The target is the alkylated DNA repair dioxygenase AlkB, a member of an enzyme family that removes alkyl damage from nucleic acid bases. Its site is a patch of strands and loops where basic side chains lie beside prolines, histidines and a leucine.

Target sequence: MAPDPLALFDSGPQTLIQDDQGGVVYRPGWLDAAQAQRWFERLRDQIPWQHQRRMMYEREVDVPRLMAHYRHDDPALHPILKVALRSVEQASGVAFTSLGLNYYRDGQDSVAPHHDRLEDLMPGYPIVLLSLGATRTMRISRQQPPRHRIDIDLQAGSLLTMSYASQLQYLHGIPKQSAALLPRISIAFRVRPRAPASPSPPLPRPTAP

The starting design, a 74-residue minibinder: MTREEEILISYIEDVLEYYEEFKQKLIEFKEKVKSGELDGKSFEEIIEEAKLIVKDFENNLEWAYEAAMYILEQ

Backbone model:
């Protein structure tokens, strides 16, 4: 069989992992390239990017990337993030409550292999990742043998949907790459669970410690 | 087999898989040099490509270790 060379570059949805909750699906070209570039430039310049720190080998070190986080209803939510949220909600049929942003300054900024904390996710609801700026490899691998590794290049304007179930079985992250890579922004949309009901009503927040 | 032994074996398997990929990339790069495919590049450009293959392997080893430690800490 002689395959159509253009079929080898299919830009439609690509199922990377199948499961009962939608799996992991990559959609290149979801956002128009020119608009993806405009969104990247505006968010790069206008989001108040923050360093985060963690303990590593009993030393406090900077997490190798910059970050920002917003609730969906934050009155300070950037207009582009409002449009992105509505667009992703329309595409997925899911009402997301949280936007997590990462800014990768070059290929040395990274995310170590992990899964999302399950207690921070509403069961059965996906995580959606919008990518802007430079293409970066995301690595997905099973936590338990047999270990299956998938590397996917997340292009500007692409959408990646990850099922809740995938967080039970797989790790993901952004491996380090060349320091010559240009910056990338990711926007992760999540549905956060509500706090469990309590038999005691919550007290008003105190005005002093 | 204990949980820790399973994690260690999985880590070793990841390292071996990355090693095989690294070996194949070096073999392919060597063949490009021998074939003349890279003759249009300066020697500095060529050696830099080789260094990137080595750096990629180092990053993959770091990834394998970080994954094992993450799983252990769960």
């Amino acid at each position: 069989m002689a395959p159509d060379p253009l079929a080898l570059f299919d830009s439609g949805p690509q199922t990377l992992i199948q499961d009962d909750q939608g799996g992991v699906v990559y959609r290149p070209g979801w956002l128009d390239a020119a608009q993806a570039q405009r969104w990247f430039e505006r968010l790069r310049d206008q989001i108040p990017w923050q360093h985060q720190r963690r303990m590593m080998y009993e030393r406090e070190v900077d997490v190798p990337r910059l970050m920002a986080h917003y609730r969906h209803d934050d009155p300070a939510l950037h207009p582009i993030l409002k449009v992105a949220l509505r667009s992703v909600e329309q595409a997925s049929g899911v009402a997301f409550t949280s936007l997590g942003l990462n800014y990768y300054r070059d290929g040395q900024d990274s995310v170590a292999p992990h899964h999302d904390r399950l207690e921070d996710l509403m069961p059965g609801y996906p995580i959606v990742l919008l990518s802007l700026g430079a293409t970066r490899t995301m690595r997905i691998s099973r936590q338990q043998p047999p270990r299956h590794r998938i590397d996917i290049d997340l292009q500007a304007g692409s959408l990646l949907t990850m099922s809740y179930a995938s967080q039970l079985q797989y790790l993901h992250g952004i491996p380090k790459q060349s320091a010559a890579l240009l910056p990338r922004i990711s926007i992760a949309f999540r549905v956060r669970p509500r706090a469990p009901a309590s038999p005691s009503p919550p007290l008003p927040r105190p005005t002093a410690p | 087999m204990t949980r820790e032994e399973e994690i260690l074996i999985s880590y070793i398997e990841d390292v071996l898989e990355y090693y095989e990929e690294f070996k194949q990339k070096l073999i392919e790069f060597k063949e490009k040099v021998k074939s003349g495919e890279l003759d249009g590049k300066s020697f500095e450009e060529i050696i830099e490509e080789a260094k990137l293959i080595v750096k990629d392997f180092e990053n993959n080893l770091e990834w394998a270790y970080e994954a094992a430690m993450y799983i252990l800490e769960q």

Binder helix 1 faces the target's R139, R147 and R149, while helix 2 runs from the target's K176 across P113 toward H115 and L171. All structures and outcomes here are computed, with nothing measured in a lab. Every substitution is in the binder, and each mutant is compared with the baseline, the best design so far.

A67I replaces a helix 2 alanine that rests on the target's P113. As a result, predicted affinity is lost. The isoleucine keeps P113 and also reaches the target's L171, so the contacts alone do not explain the loss. A rigid, branched side chain may fit poorly here.

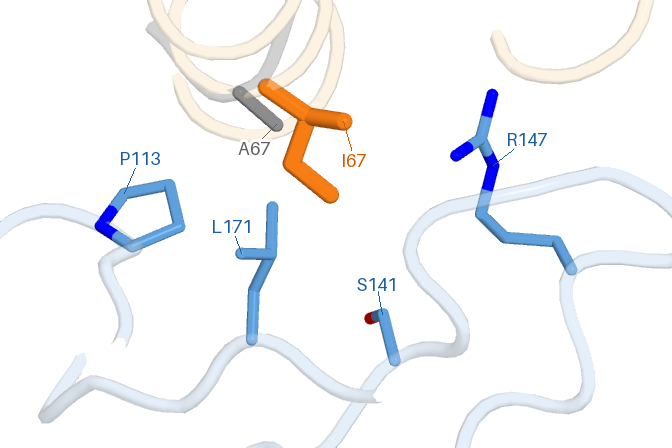
A67I, with the old side chain in gray, the new in orange, and target residues P113, S141, R147 and L171 in blue. In every panel, a dashed line is a polar contact in that particular model; the text follows the consensus of the predictions, so the two can differ.

W63F changes the helix 2 tryptophan lying against the target's P113, R139, G173 and P175. The substitution enhances predicted affinity and joins the baseline. Phenylalanine touches the same residues, while on helix 1, S10 takes over from D14 in packing against the target's R147. The smaller ring may let the binder settle more comfortably.

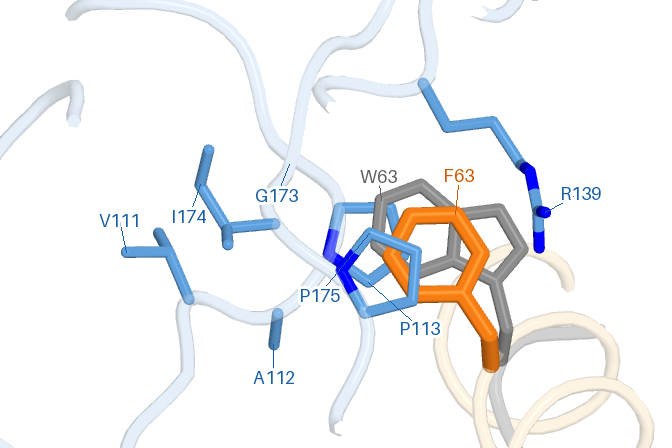
W63F among target residues P113, R139, G173 and P175.

S10G removes the helix 1 side chain that now leans on the target's R147. It is predicted to make a tighter binder and is carried forward. Glycine only grazes the target's P145 and R147, but its neighbours engage: I9 meets P145, E13 hydrogen-bonds to the R147 backbone, and D14 packs against R147 again. The helix can perhaps approach this loop more closely.

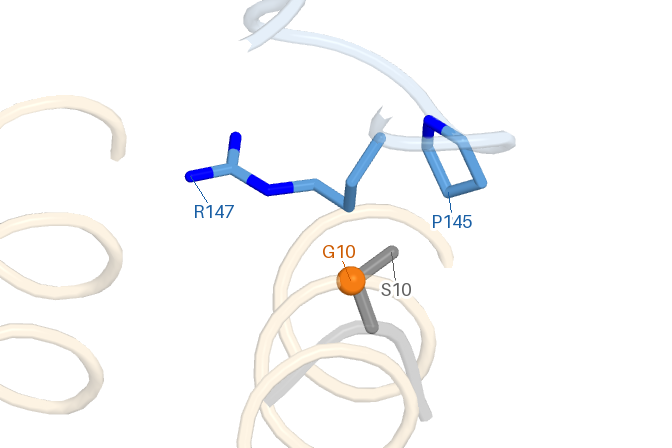
S10G beside target residues P145 and R147.

E17W/Y70S alters both helices. E17 forms a salt bridge with the target's R149, while Y70 lies against the target's H114, H115 and L171 and hydrogen-bonds to the H115 backbone. With this pair, much predicted affinity is lost. W17 touches R149 without pairing charges, and S70 trades the tyrosine's contacts for a hydrogen bond to the target's P113 backbone. The binder's Q74 gains packing on H115, but Y18 leaves R149 and N59 loses its hydrogen bond to the target's K176. Losing the aromatic ring is a plausible cause, though neither substitution is isolated.

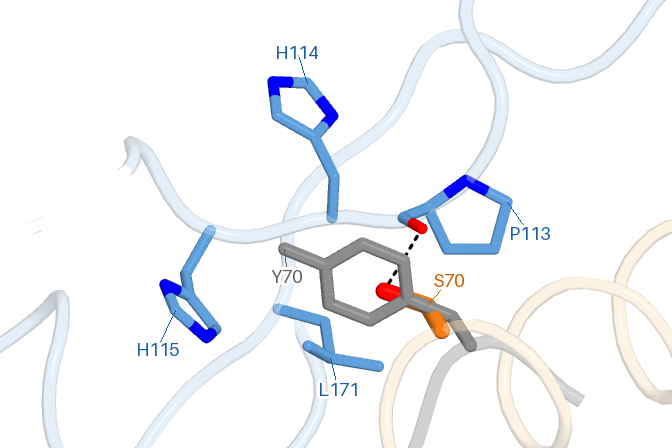
Y70S with target residues P113, H114, H115 and L171.

E66Q takes the charge off a helix 2 glutamate that touches the target's P113. The substitution is neutral for predicted affinity and is not kept. Glutamine contacts both A112 and P113 of the target, neither of them charged, which may be why the acid is dispensable.

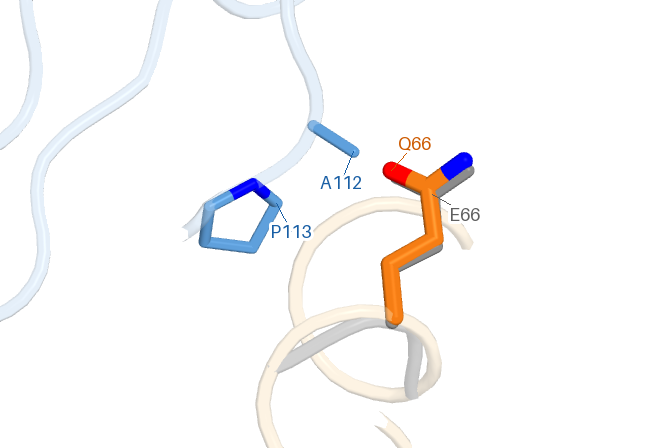
E66Q next to target residues A112 and P113.

E13D/D14L changes adjacent acids in helix 1. E13 touches the target's P145 and R147 and bonds to the R147 backbone, while D14 packs and pairs charges with R147. The mutant is predicted to bind far more loosely than the baseline. D13 has no lasting contact, L14 touches R147 without a salt bridge, and the binder's I9 leaves P145. Either substitution could be weakening the hold on this loop.

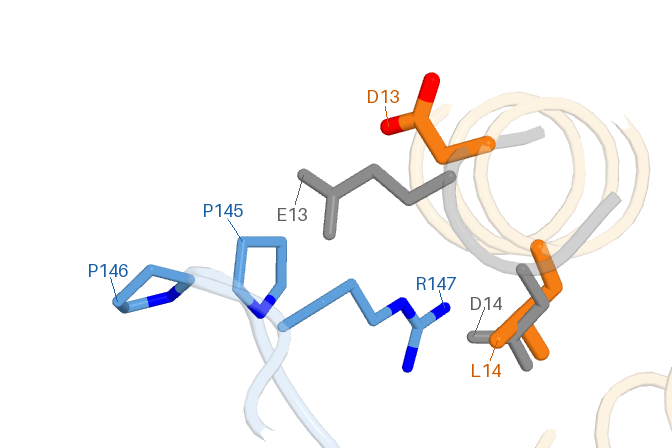
E13D/D14L facing target residues P145, P146 and R147.

E13D alone shortens the glutamate that contacts the target's P145 and R147. Predicted affinity is neither gained nor lost, and the baseline stands. The aspartate merely brushes P145, and the binder's I9 again comes away. These contacts therefore seem expendable, which points to D14L, alone or in combination, as the source of the preceding drop.

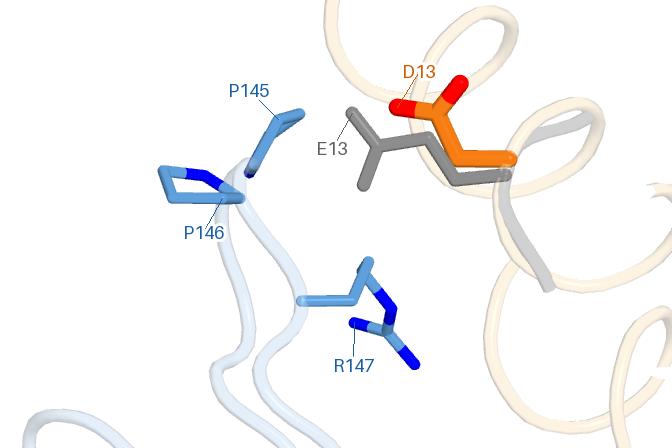
E13D near target residues P145, P146 and R147.

E17Q neutralizes the helix 1 glutamate that lies on the target's R149 and forms a salt bridge with it. The substitution leaves predicted affinity about level and is set aside. Glutamine makes only glancing contact with the target's R147 and R149. This bridge appears to matter little, perhaps because the binder's E21 also pairs with R149.

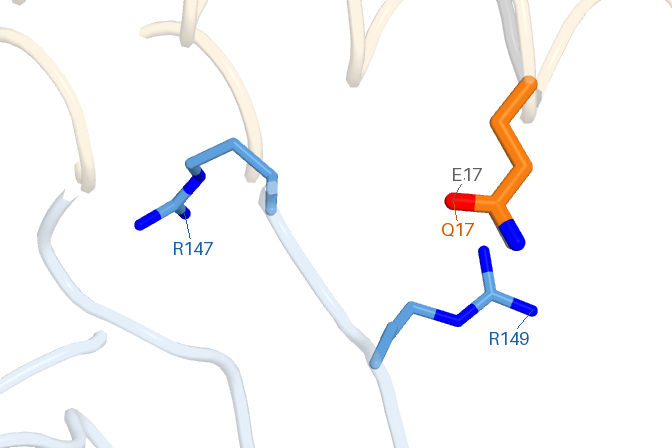
E17Q with target residues R147 and R149.

D14E lengthens the helix 1 aspartate that packs and pairs charges with the target's R147. It is expected to make a looser binder. Glutamate keeps the salt bridge but not the packing, and the binder loses I9's contact with the target's P145 and E13's hydrogen bond to R147. E13D shed those neighbouring contacts harmlessly, so the likelier problem is that a longer acid meets R147 in a poorer geometry.

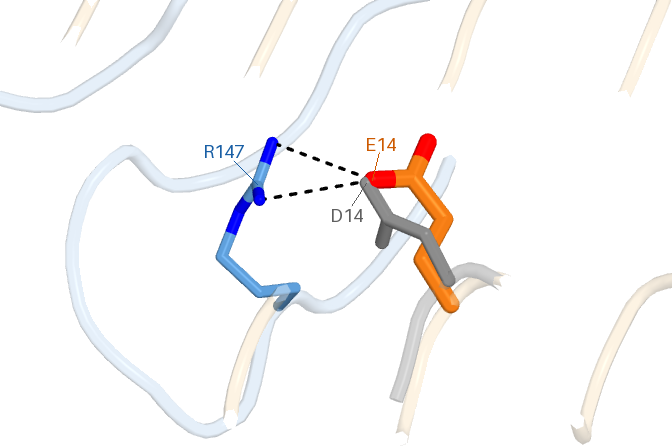
D14E beside target residue R147.

L52M replaces a helix 2 leucine that has no persistent contact with the target. Computed affinity neither rises nor falls, so leucine stays. Methionine reaches the target's S178, probably too peripheral a contact to add much.

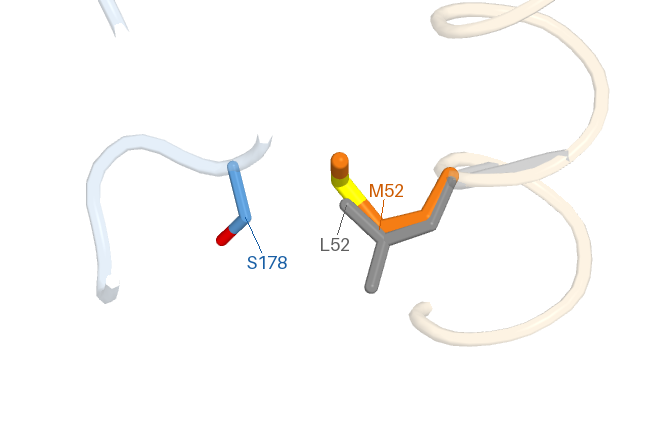
L52M near target residue S178.

L52Q puts a polar side chain in place of the same unengaged leucine. The substitution is neutral for modelled affinity and is not retained. Glutamine also reaches the target's S178, while the binder's N59 loses its hydrogen bond to the target's K176 backbone. This edge position seems to tolerate either chemistry.

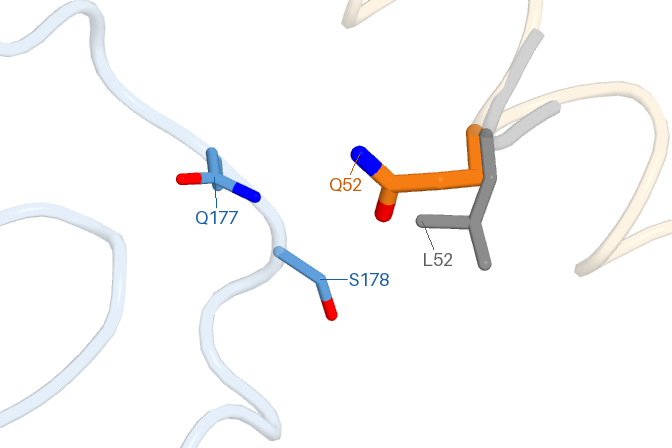
L52Q near target residues Q177 and S178.

N60D introduces a charge where a helix 2 asparagine hydrogen-bonds to the target's R139. The binder is predicted to be neither tighter nor looser, and the baseline is unchanged. Aspartate forms a salt bridge with R139, but the cost of stripping water from the charge may cancel the benefit.

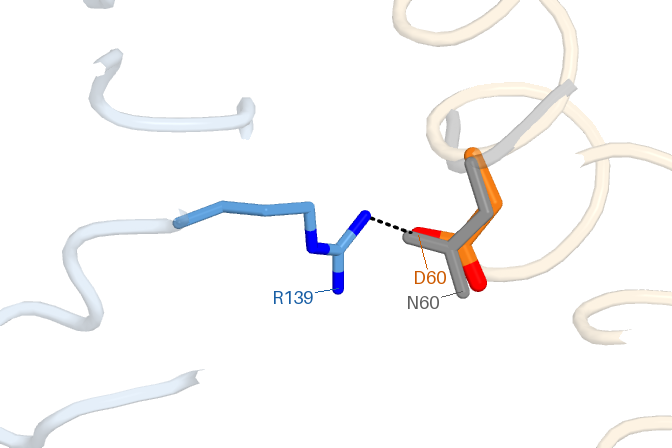
N60D facing target residue R139.

E21Q neutralizes a helix 1 glutamate paired with the target's R149. As a result, predicted affinity falls. Glutamine holds no stable contact, although the binder's Y18 gains a hydrogen bond to R149. The contrast with E17Q suggests that E21 is this arginine's more important partner.

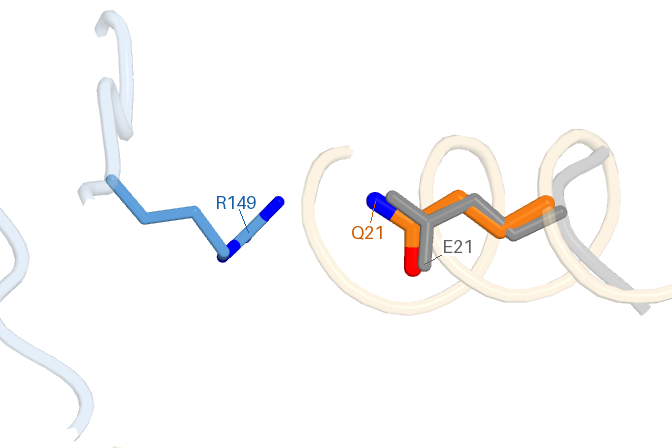
E21Q facing target residue R149.

D14E/E21D lengthens the helix 1 acid paired with the target's R147 and shortens one paired with its R149. Together the substitutions reduce predicted affinity. The salt bridges survive, but position 14 stops packing against R147, I9 leaves the target's P145, and E13 and N59 lose their hydrogen bonds to the target's backbone. D14E could account for this by itself, so the effect of E21D is unclear.

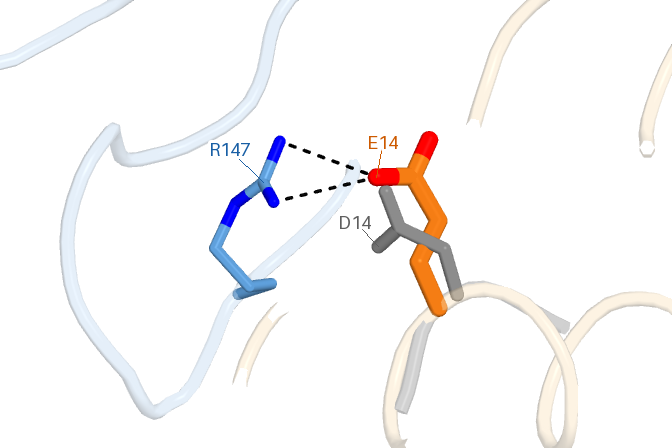
D14E, from the double mutant, with target residue R147.

G10S/A67R restores serine where glycine skims the target's P145 and R147, and replaces the alanine resting on its P113. The pair is predicted to make a tighter binder and becomes the baseline. The S10 backbone hydrogen-bonds to R147. R67 keeps P113 and hydrogen-bonds to the target's S141 and R142 backbone, despite lying near the like charge of R147. The binder's E13 and E17 gain salt bridges to R147, and E62 packs against the target's K176, while the contacts that arrived with S10G disappear. Since glycine was previously favored over serine, arginine is the likelier contributor, perhaps by reaching polar groups that isoleucine cannot bond with.

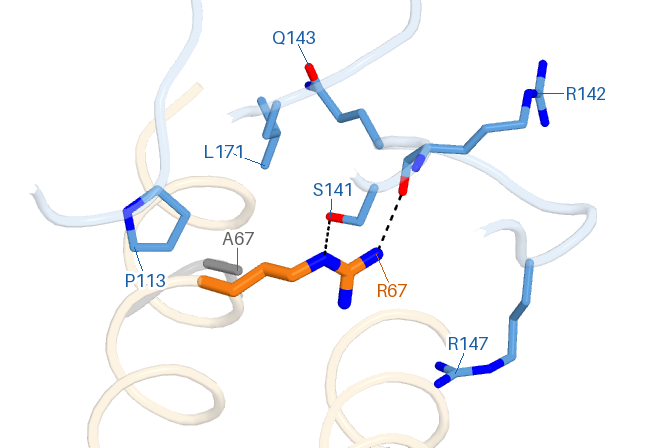
A67R among target residues P113, S141, R142, Q143, R147 and L171.

E13D/E66Q shortens the helix 1 glutamate now paired with the target's R147 and neutralizes the helix 2 glutamate on its A112 and P113. Predicted affinity is neither gained nor lost, and the baseline holds. Q66 keeps its contacts, and D13 touches R147 without a salt bridge. The binder's S10 hydrogen bond and E62 packing vanish, but R67 no longer sits close to R147, so less repulsion may offset the losses.

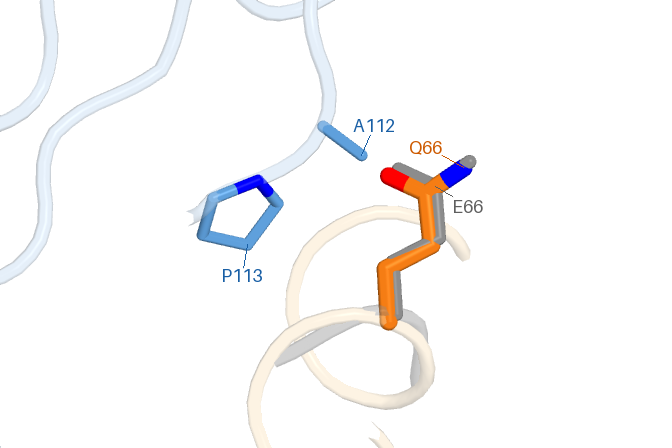
E66Q, from the double mutant, with target residues A112 and P113.

The best design overall is W63F/A67R, with position 10 back at its original serine. It is predicted to bind far better than the starting design, and its interface is modelled with confidence.

Final sequence: MTREEEILISYIEDVLEYYEEFKQKLIEFKEKVKSGELDGKSFEEIIEEAKLIVKDFENNLEFAYERAMYILEQ

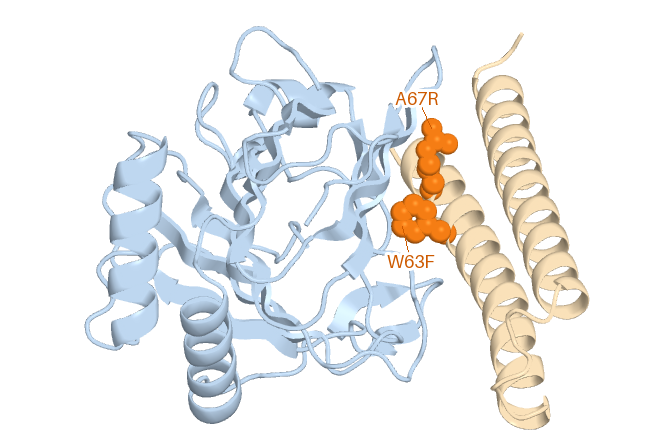
The final complex, with the target in pale blue, the binder in pale orange, and the side chains changed by W63F/A67R as orange spheres.

On helix 1, the predictions favor well-placed acids facing the target's arginines, above all a short aspartate at 14 for R147 and a glutamate at 21 for R149. On helix 2, they favor phenylalanine over tryptophan at 63, against the target's P113 and P175, and a long, hydrogen-bonding arginine at 67 that reaches its S141 and R142. Tyrosine at 70 looks worth keeping, although the evidence comes from a double mutant. Binder positions 13, 52, 60 and 66 tolerate modest changes, as does 17 with glutamine, but gain nothing from them. The predictions argue against isoleucine at 67, a longer acid or probably a hydrophobic residue at 14, loss of charge at 21, and the E17W/Y70S combination.